The target is the divalent-cation tolerance protein CutA, from Alphaproteobacteria.

Target sequence: MSHSWTYTTWPDPDSAEAAAKQLIEEKLCACANVFRGMISVYRWQGKVETAQEAIMVLKTRTDLAPALCERIVALHPHDEPCVLSLPVDTAGSAAGFLDWIDRETRPSS

Starting nanobody, numbered sequentially: QLQLVESGGGLVQAGGSMRLSCAASRNIADYNMGWHRQAPGKQRELVAKIFSKGIYYADSVKGRFTISRDNTKNTVYLQMNSLKVEDTAVYYCAALDREKFKMYWGQGTQVTVSS

Modelled complex:
């Protein structure tokens, strides 16, 4: 079983936390980490802008990553939210934690 | 500074209808607009949003709730039909500045659905 972590950015930490709780309840990810106090620097319509944002990192099975991304986009307030899936190195990761991700993302009705 | 003021909440019997309004202090054409709710003991959840790609509804309200906007009045609406006791919550209007990526929230309006 392959595993992925998903990097996302949010306009505030409360929006990220609310989405995290819902995504975990839907078993699309095993856990999420919300980091406050991120400064985003980006280009918008020809100008370089800054924003104060939050980061949320989610851990899931790789086969769930597309569904997780789609659900995050649906819940996200932005038009084109930052949602990036990165692979987890199985050999370099704690096997017990990877097994826990599998258990927490097992489908139920 | 964008200010949002919700109105239209109150008490309604199950099966009834109610319309919420969100008045914005300035033009909202360049904002993504949404309604969120928070029931007692629950986390805040997205109910509906209007953004550049269209409209989204949470599964729990699809077919019963309609979000709309009137940019000439700087107002967003939530028409709520076939209300259920489970719809009881404080409803919050939210706006995202698409350029500055800054989120604004109203103070909320209470909706109580009695059986």
């Amino acid at each position: 079983m392959s595993h992925s972590w998903t990097y996302t950015t949010w306009p505030d930490p409360d929006s990220a936390e609310a989405a995290a709780k819902q995504l975990i309840e839907e078993k699309l990810c095993a856990c999420a980490n919300v980091f406050r106090g991120m400064i985003s620097v980006y280009r918008w319509q020809g100008k370089v802008e800054t924003a104060q944002e939050a980061i949320m990192v989610l851990k899931t099975r790789t086969d769930l990553a597309p569904a997780l991304c789609e659900r995050i986009v649906a819940l996200h307030p932005h038009d084109e939210p930052c949602v990036l899936s990165l692979p987890v190195d199985t050999a370099g990761s704690a096997a017990g934690f990877l097994d826990w991700i599998d258990r927490e993302t097992r489908p139920s009705s | 500074q964008l200010q949002l003021v919700e109105s239209g909440g109150g008490l309604v019997q199950a099966g009834g209808s109610m319309r919420l309004s969100c008045a914005a202090s300035r033009n909202i054409a360049d904002y993504n607009m949404g309604w969120h709710r928070q029931a007692p003991g629950k986390q805040r959840e997205l109910v509906a949003k209007i953004f550049s790609k269209g409209i989204y509804y949470a599964d729990s309200v699809k077919g019963r709730f309609t979000i709309s906007r009137d940019n000439t009045k700087n107002t967003v609406y939530l028409q709520m039909n076939s209300l259920k006791v489970e719809d009881t919550a404080v409803y919050y209007c939210a706006a995202l500045d698409r350029e500055k990526f800054k989120m604004y929230w109203g103070q909320g309006t209470q909706v109580t659905v009695s059986s």

All structures and binding changes here come from a structure prediction model's assessment of each variant, not from measurement.

## Design 1: position 49

Mutating K to F at position 49, in CDR2, sharply reduces predicted binding relative to the starting nanobody, which serves as the reference. The lysine hydrogen-bonds to the target backbone at V73, A74 and H76, where a helix ends. Exposed carbonyls at a helix end suit a positive amino group, and phenylalanine's lack of one probably explains why the variant has no reliable placement.

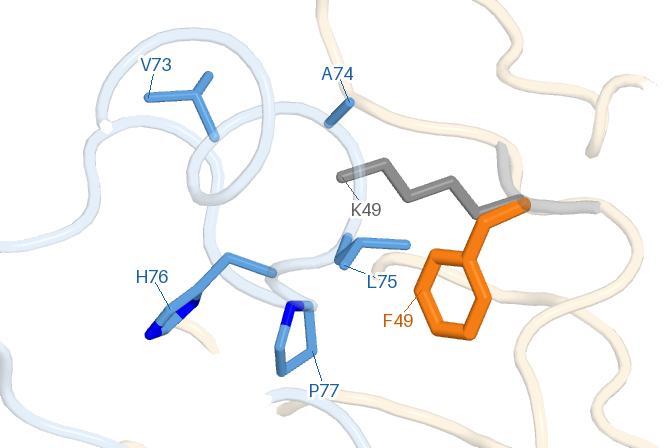
K to F at position 49, overlaid on the reference pose, with the old side chain gray, the new one orange and target residues V73 to P77 blue. Throughout, dashed lines are the polar contacts of just the one model drawn; some don't hold up in repeat predictions, and the text doesn't count them.

## Design 2: position 52

With S to Y at position 52, computed binding goes far down. This CDR2 serine hydrogen-bonds to the target's D79 through both backbone and side chain. The variant's pose is uncertain, but tyrosine likely holds its hydroxyl too far out to do the same job.

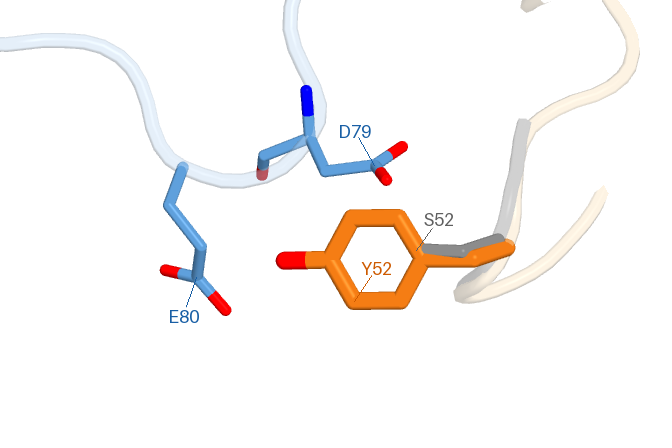
S to Y at position 52, overlaid on the reference pose beside target D79 and E80.

## Design 3: position 32

Changing N to K at position 32, in CDR1, gives a much poorer predicted binder. The asparagine hydrogen-bonds to target D79 and the backbone of P77. Lysine's charge looks compatible with D79, yet no convincing complex emerges, suggesting that length and hydrogen-bond geometry matter more here.

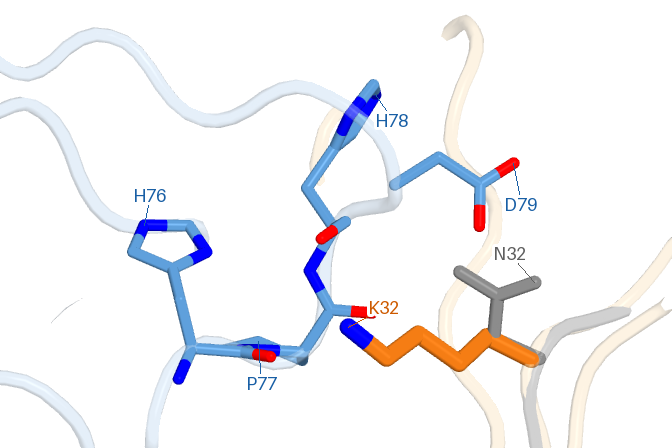
N to K at position 32, superimposed on the reference pose near target P77, H78 and D79.

## Design 4: position 100

The mutation K to Y at position 100, in CDR3, is expected to reduce affinity greatly. In the reference, the lysine forms a salt bridge with E49 on a target strand. Neutral tyrosine cannot supply that pairing, which may be why the model struggles to place this variant.

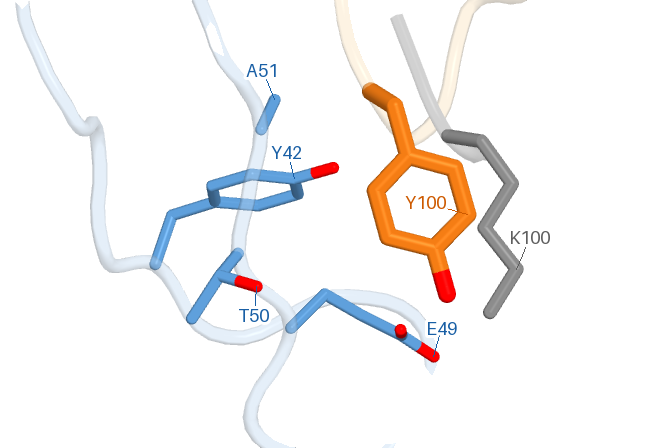
K to Y at position 100, laid onto the reference pose near target Y42 and E49.

## Design 5: position 32

Predicted binding is strongly reduced by N to S at position 32, and the pose becomes unreliable. Serine can form hydrogen bonds, but may be too short to span the target's P77 backbone and D79. Together with the lysine result, this suggests that asparagine's particular reach matters.

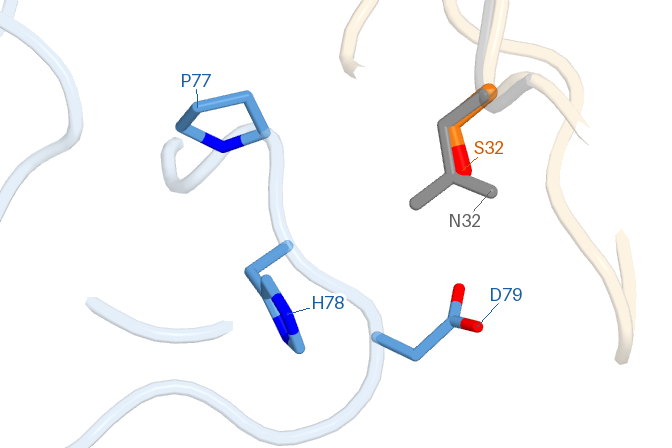
N to S at position 32, overlaid on the reference pose with target P77, H78 and D79.

## Design 6: position 101

Computed binding drops steeply with F to V at position 101. This CDR3 phenylalanine nestles among target W10, P11, E53, H76 and H78. Short, branched valine probably cannot reach across that space, though the variant's structure is too uncertain to confirm it.

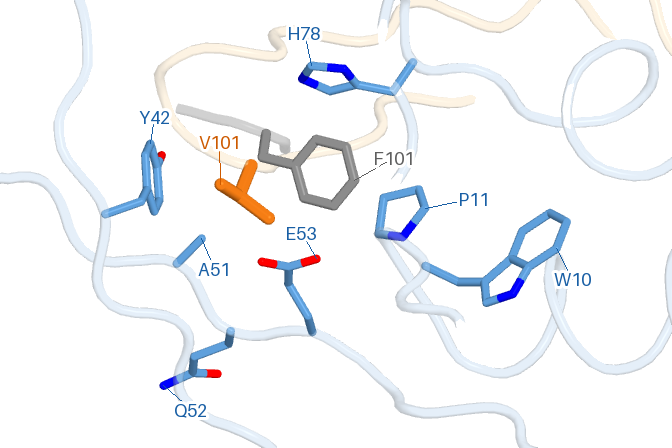
F to V at position 101, shown on the reference pose among target W10, P11, E53 and H78.

## Design 7: position 56

Switching Y to E at position 56, in CDR2, makes a far poorer predicted binder. The tyrosine hydrogen-bonds to R71 and rests against A74 on the target helix. Glutamate could in principle pair with R71, but no clear pose results, so the ring's packing may be hard to replace.

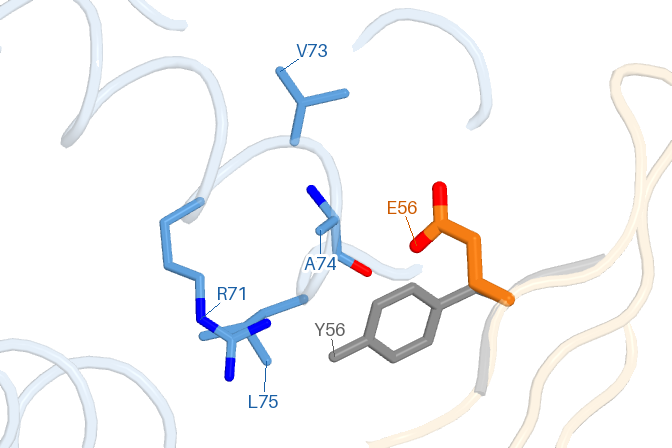
Y to E at position 56, superimposed on the reference pose beside target R71 and A74.

## Design 8: position 103

M to V at position 103 sends computed binding far down. This CDR3 methionine lies against the target's P11 and P77. Valine is also hydrophobic, but it may fall short of these prolines, and the variant cannot be placed with confidence.

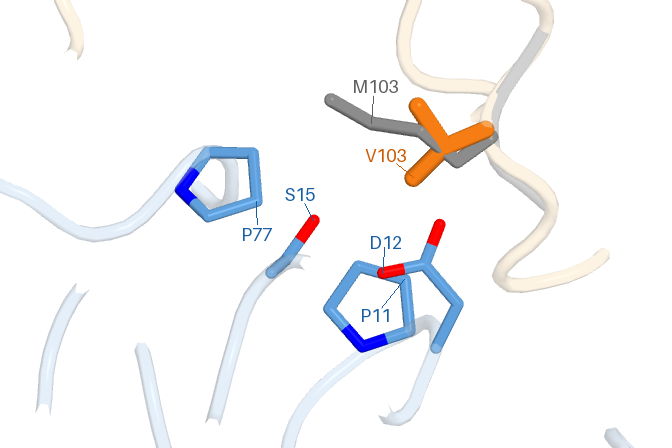
M to V at position 103, laid onto the reference pose near target P11 and P77.

## Design 9: position 96

A large loss of affinity is expected from L to G at position 96. The CDR3 leucine presses against target P11, P77 and H78, whereas the glycine variant has no dependable pose. Removing the side chain presumably leaves a cavity and may also loosen the loop.

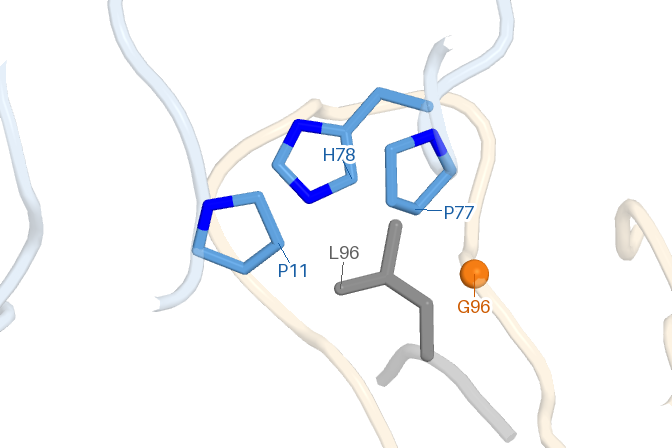
L to G at position 96, with target P11, P77 and H78.

## Design 10: position 103

Mutating M to F at position 103 greatly reduces predicted binding and leaves the docking uncertain. A rigid ring may fit poorly where flexible methionine meets target P11 and P77. Since valine also fares badly, being hydrophobic does not seem to be enough.

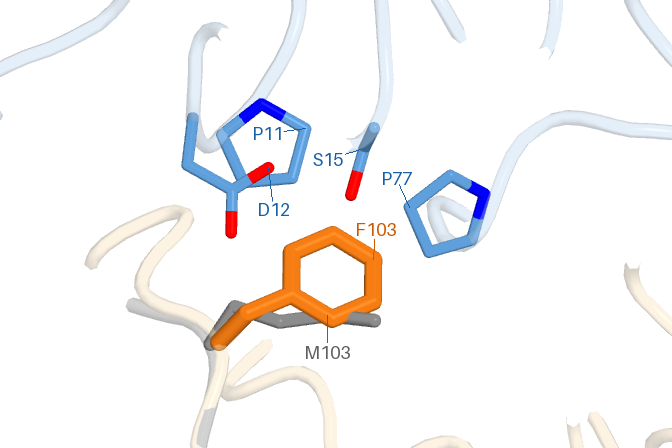
M to F at position 103, overlaid on the reference pose near target P11, D12, S15 and P77.

## Design 11: position 101

With F to Y at position 101, the nanobody is a much poorer predicted binder. The only addition is a hydroxyl on the ring that sits against target W10, P11, E53, H76 and H78. That group may be awkward to accommodate, but without a trustworthy pose the cause stays open.

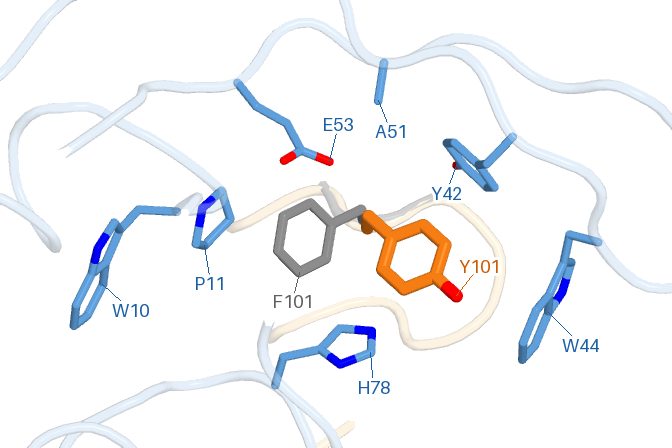
F to Y at position 101, among target W10, P11, Y42, E53 and H78.

## Design 12: position 96

Computed binding goes up with L to F at position 96. Phenylalanine touches the same target residues as leucine, P11, P77 and H78, and its broad face plausibly covers their rings more fully.

Elsewhere, binder F51 now meets target D79 and binder R98 meets target W44, while binder W105 loses its hydrogen bond to target D12. These shifts may also contribute to the net change. This design becomes the reference, carrying F96 forward.

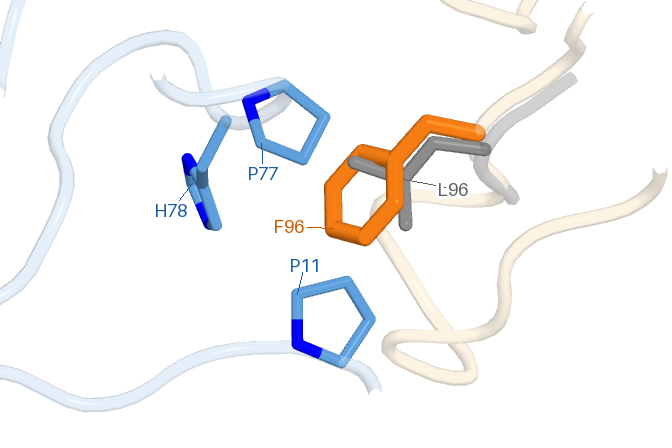
L to F at position 96, with target P11, P77 and H78.

## Design 13: position 101

Repeated on the new reference, F to Y at position 101 reduces predicted binding. This time the contacts can be read: tyrosine keeps target P11, E53 and H78, but trades W10 for A51. Binder K53 also stops packing against target E80. The hydroxyl seems to nudge the ring into a less favorable position, and the mutation is dropped.

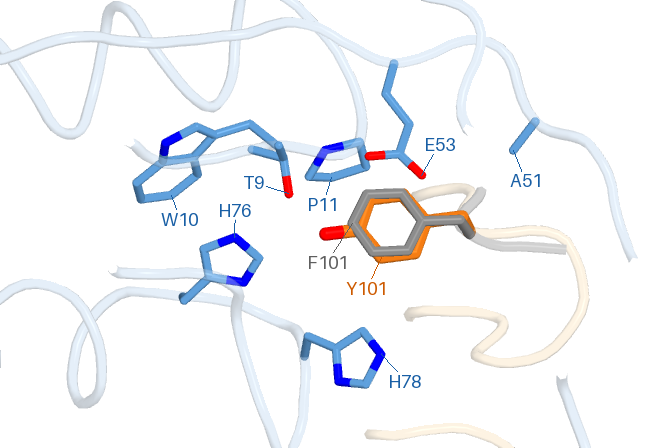
F to Y at position 101, near target W10, P11, A51, E53 and H78.

## Design 14: position 49

Changing K to I at position 49 is expected to reduce affinity severely, and the model finds no convincing arrangement. Like phenylalanine, isoleucine has no side-chain donor for the target backbone at V73, A74 and H76. Similar outcomes from such different shapes point to the missing amino group.

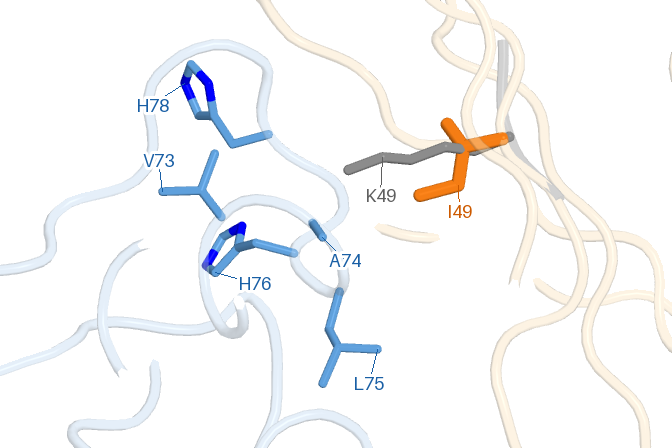
K to I at position 49, shown on the reference pose with target V73, A74 and H76.

## Design 15: position 103

Predicted binding is essentially unchanged by M to I at position 103. Isoleucine keeps the contacts with target P11 and P77, perhaps because it is close to methionine in volume. Valine and phenylalanine were tried without binder F96, however, so the comparison is imperfect. The reference retains methionine.

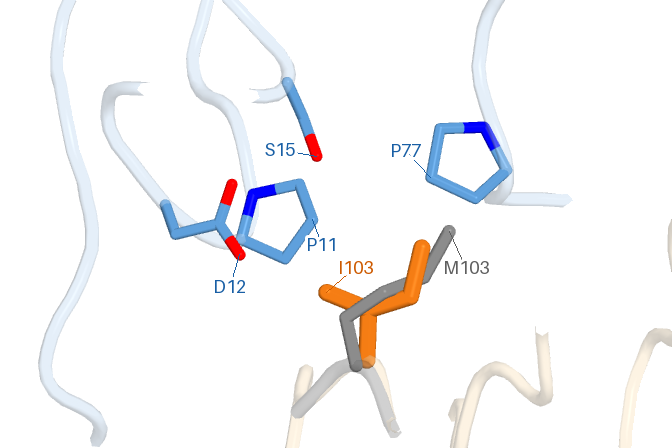
M to I at position 103, beside target P11, D12, S15 and P77.

## Design 16: position 98

R to Y at position 98 yields a far poorer predicted binder. This CDR3 arginine leans on target W44 while forming a salt bridge with D79. Tyrosine might manage the packing but lacks the charge, a plausible reason why its complex is so uncertain.

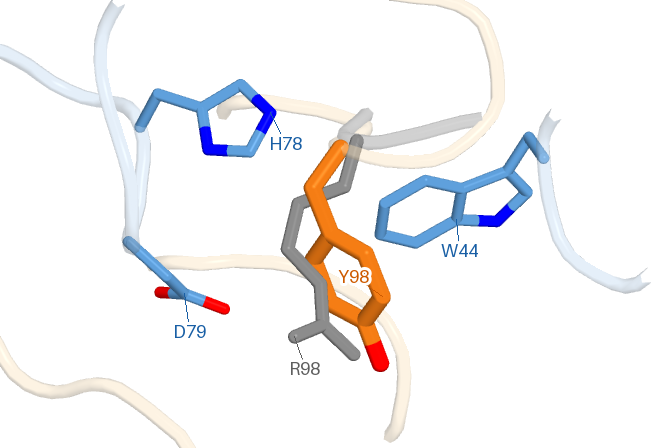
R to Y at position 98, superimposed on the reference pose near target W44, H78 and D79.

## Design 17: position 101

The mutation F to R at position 101 is expected to enhance affinity. Arginine gives up the ring's contacts with target W10, P11 and H78, lying instead along Y42 and E53 and forming a salt bridge with E53. Binder K53 loses its packing against target E80, though their salt bridge remains.

The likely gain is a charged partner for E53, which phenylalanine, tyrosine and valine cannot offer. This design, with F96 and R101, becomes the reference.

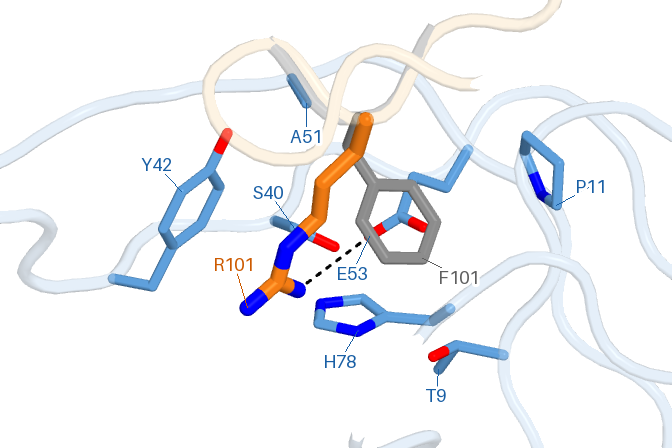
F to R at position 101, among target P11, Y42, E53 and H78.

## Design 18: position 99

Computed binding goes down with E to F at position 99. The CDR3 glutamate sits near the target's E49, so removing its like charge might seem helpful. Phenylalanine also preserves the backbone hydrogen bond to target Y42 and the packing against W44, and adds contact with Q45. The contacts do not explain the decline, and glutamate stays.

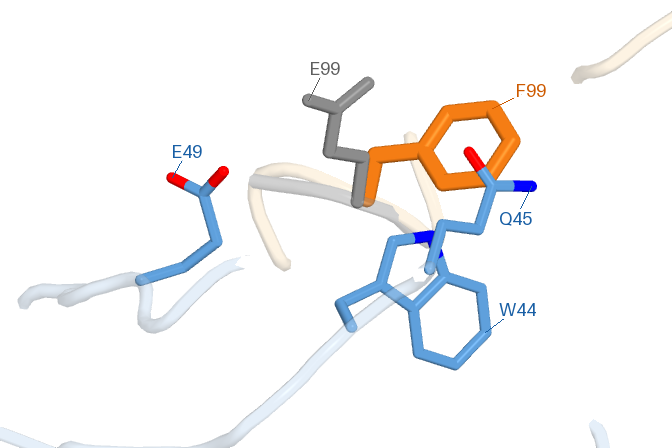
E to F at position 99, with target W44, Q45 and E49.

## Design 19: position 96

Predicted binding is greatly reduced by F to S at position 96, with no well-defined pose. Small, polar serine probably leaves target P11, P77 and H78 uncovered. That fits the pattern at this position, where glycine fares badly and phenylalanine outdoes leucine.

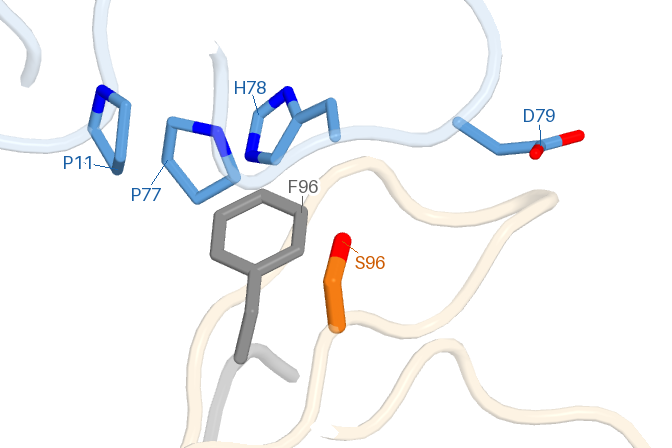
F to S at position 96, near target P11, P77, H78 and D79.

## What the predictions favor

The best overall is design 17, which combines L to F at position 96 with F to R at position 101. It is a far better predicted binder than the starting nanobody, and its interface is modelled with confidence.

Final sequence: QLQLVESGGGLVQAGGSMRLSCAASRNIADYNMGWHRQAPGKQRELVAKIFSKGIYYADSVKGRFTISRDNTKNTVYLQMNSLKVEDTAVYYCAAFDREKRKMYWGQGTQVTVSS

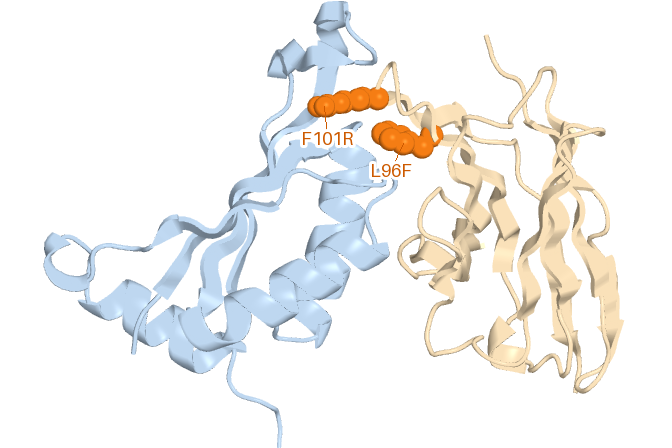
The final complex, with the target pale blue, the binder pale orange and the mutated side chains F96 and R101 as orange spheres.

Against the target's P11, P77 and H78, the predictions favor a large hydrophobic side chain at binder position 96, with phenylalanine the best tried. Position 103 suits a medium-sized one, methionine or isoleucine. Near the target's acidic residues, they favor arginine at 101 for E53 and arginine at 98 for D79. Lysine is preferred to tyrosine at 100, although its initial salt bridge with target E49 is absent from the final interface.

Along the target helix and the loop after it, the predictions favor well-placed hydrogen bonds: binder K49 to the backbone at the helix end, N32 to target P77 and D79, S52 to target D79, and Y56 to target R71.

They argue against hydrophobic replacements at binder position 49, tiny residues at 96, valine or phenylalanine at 103, and valine or tyrosine at 101. Charge alone is also a poor guide: lysine at 32, glutamate at 56 and phenylalanine at 99 all look electrostatically sensible, yet each lowers predicted binding.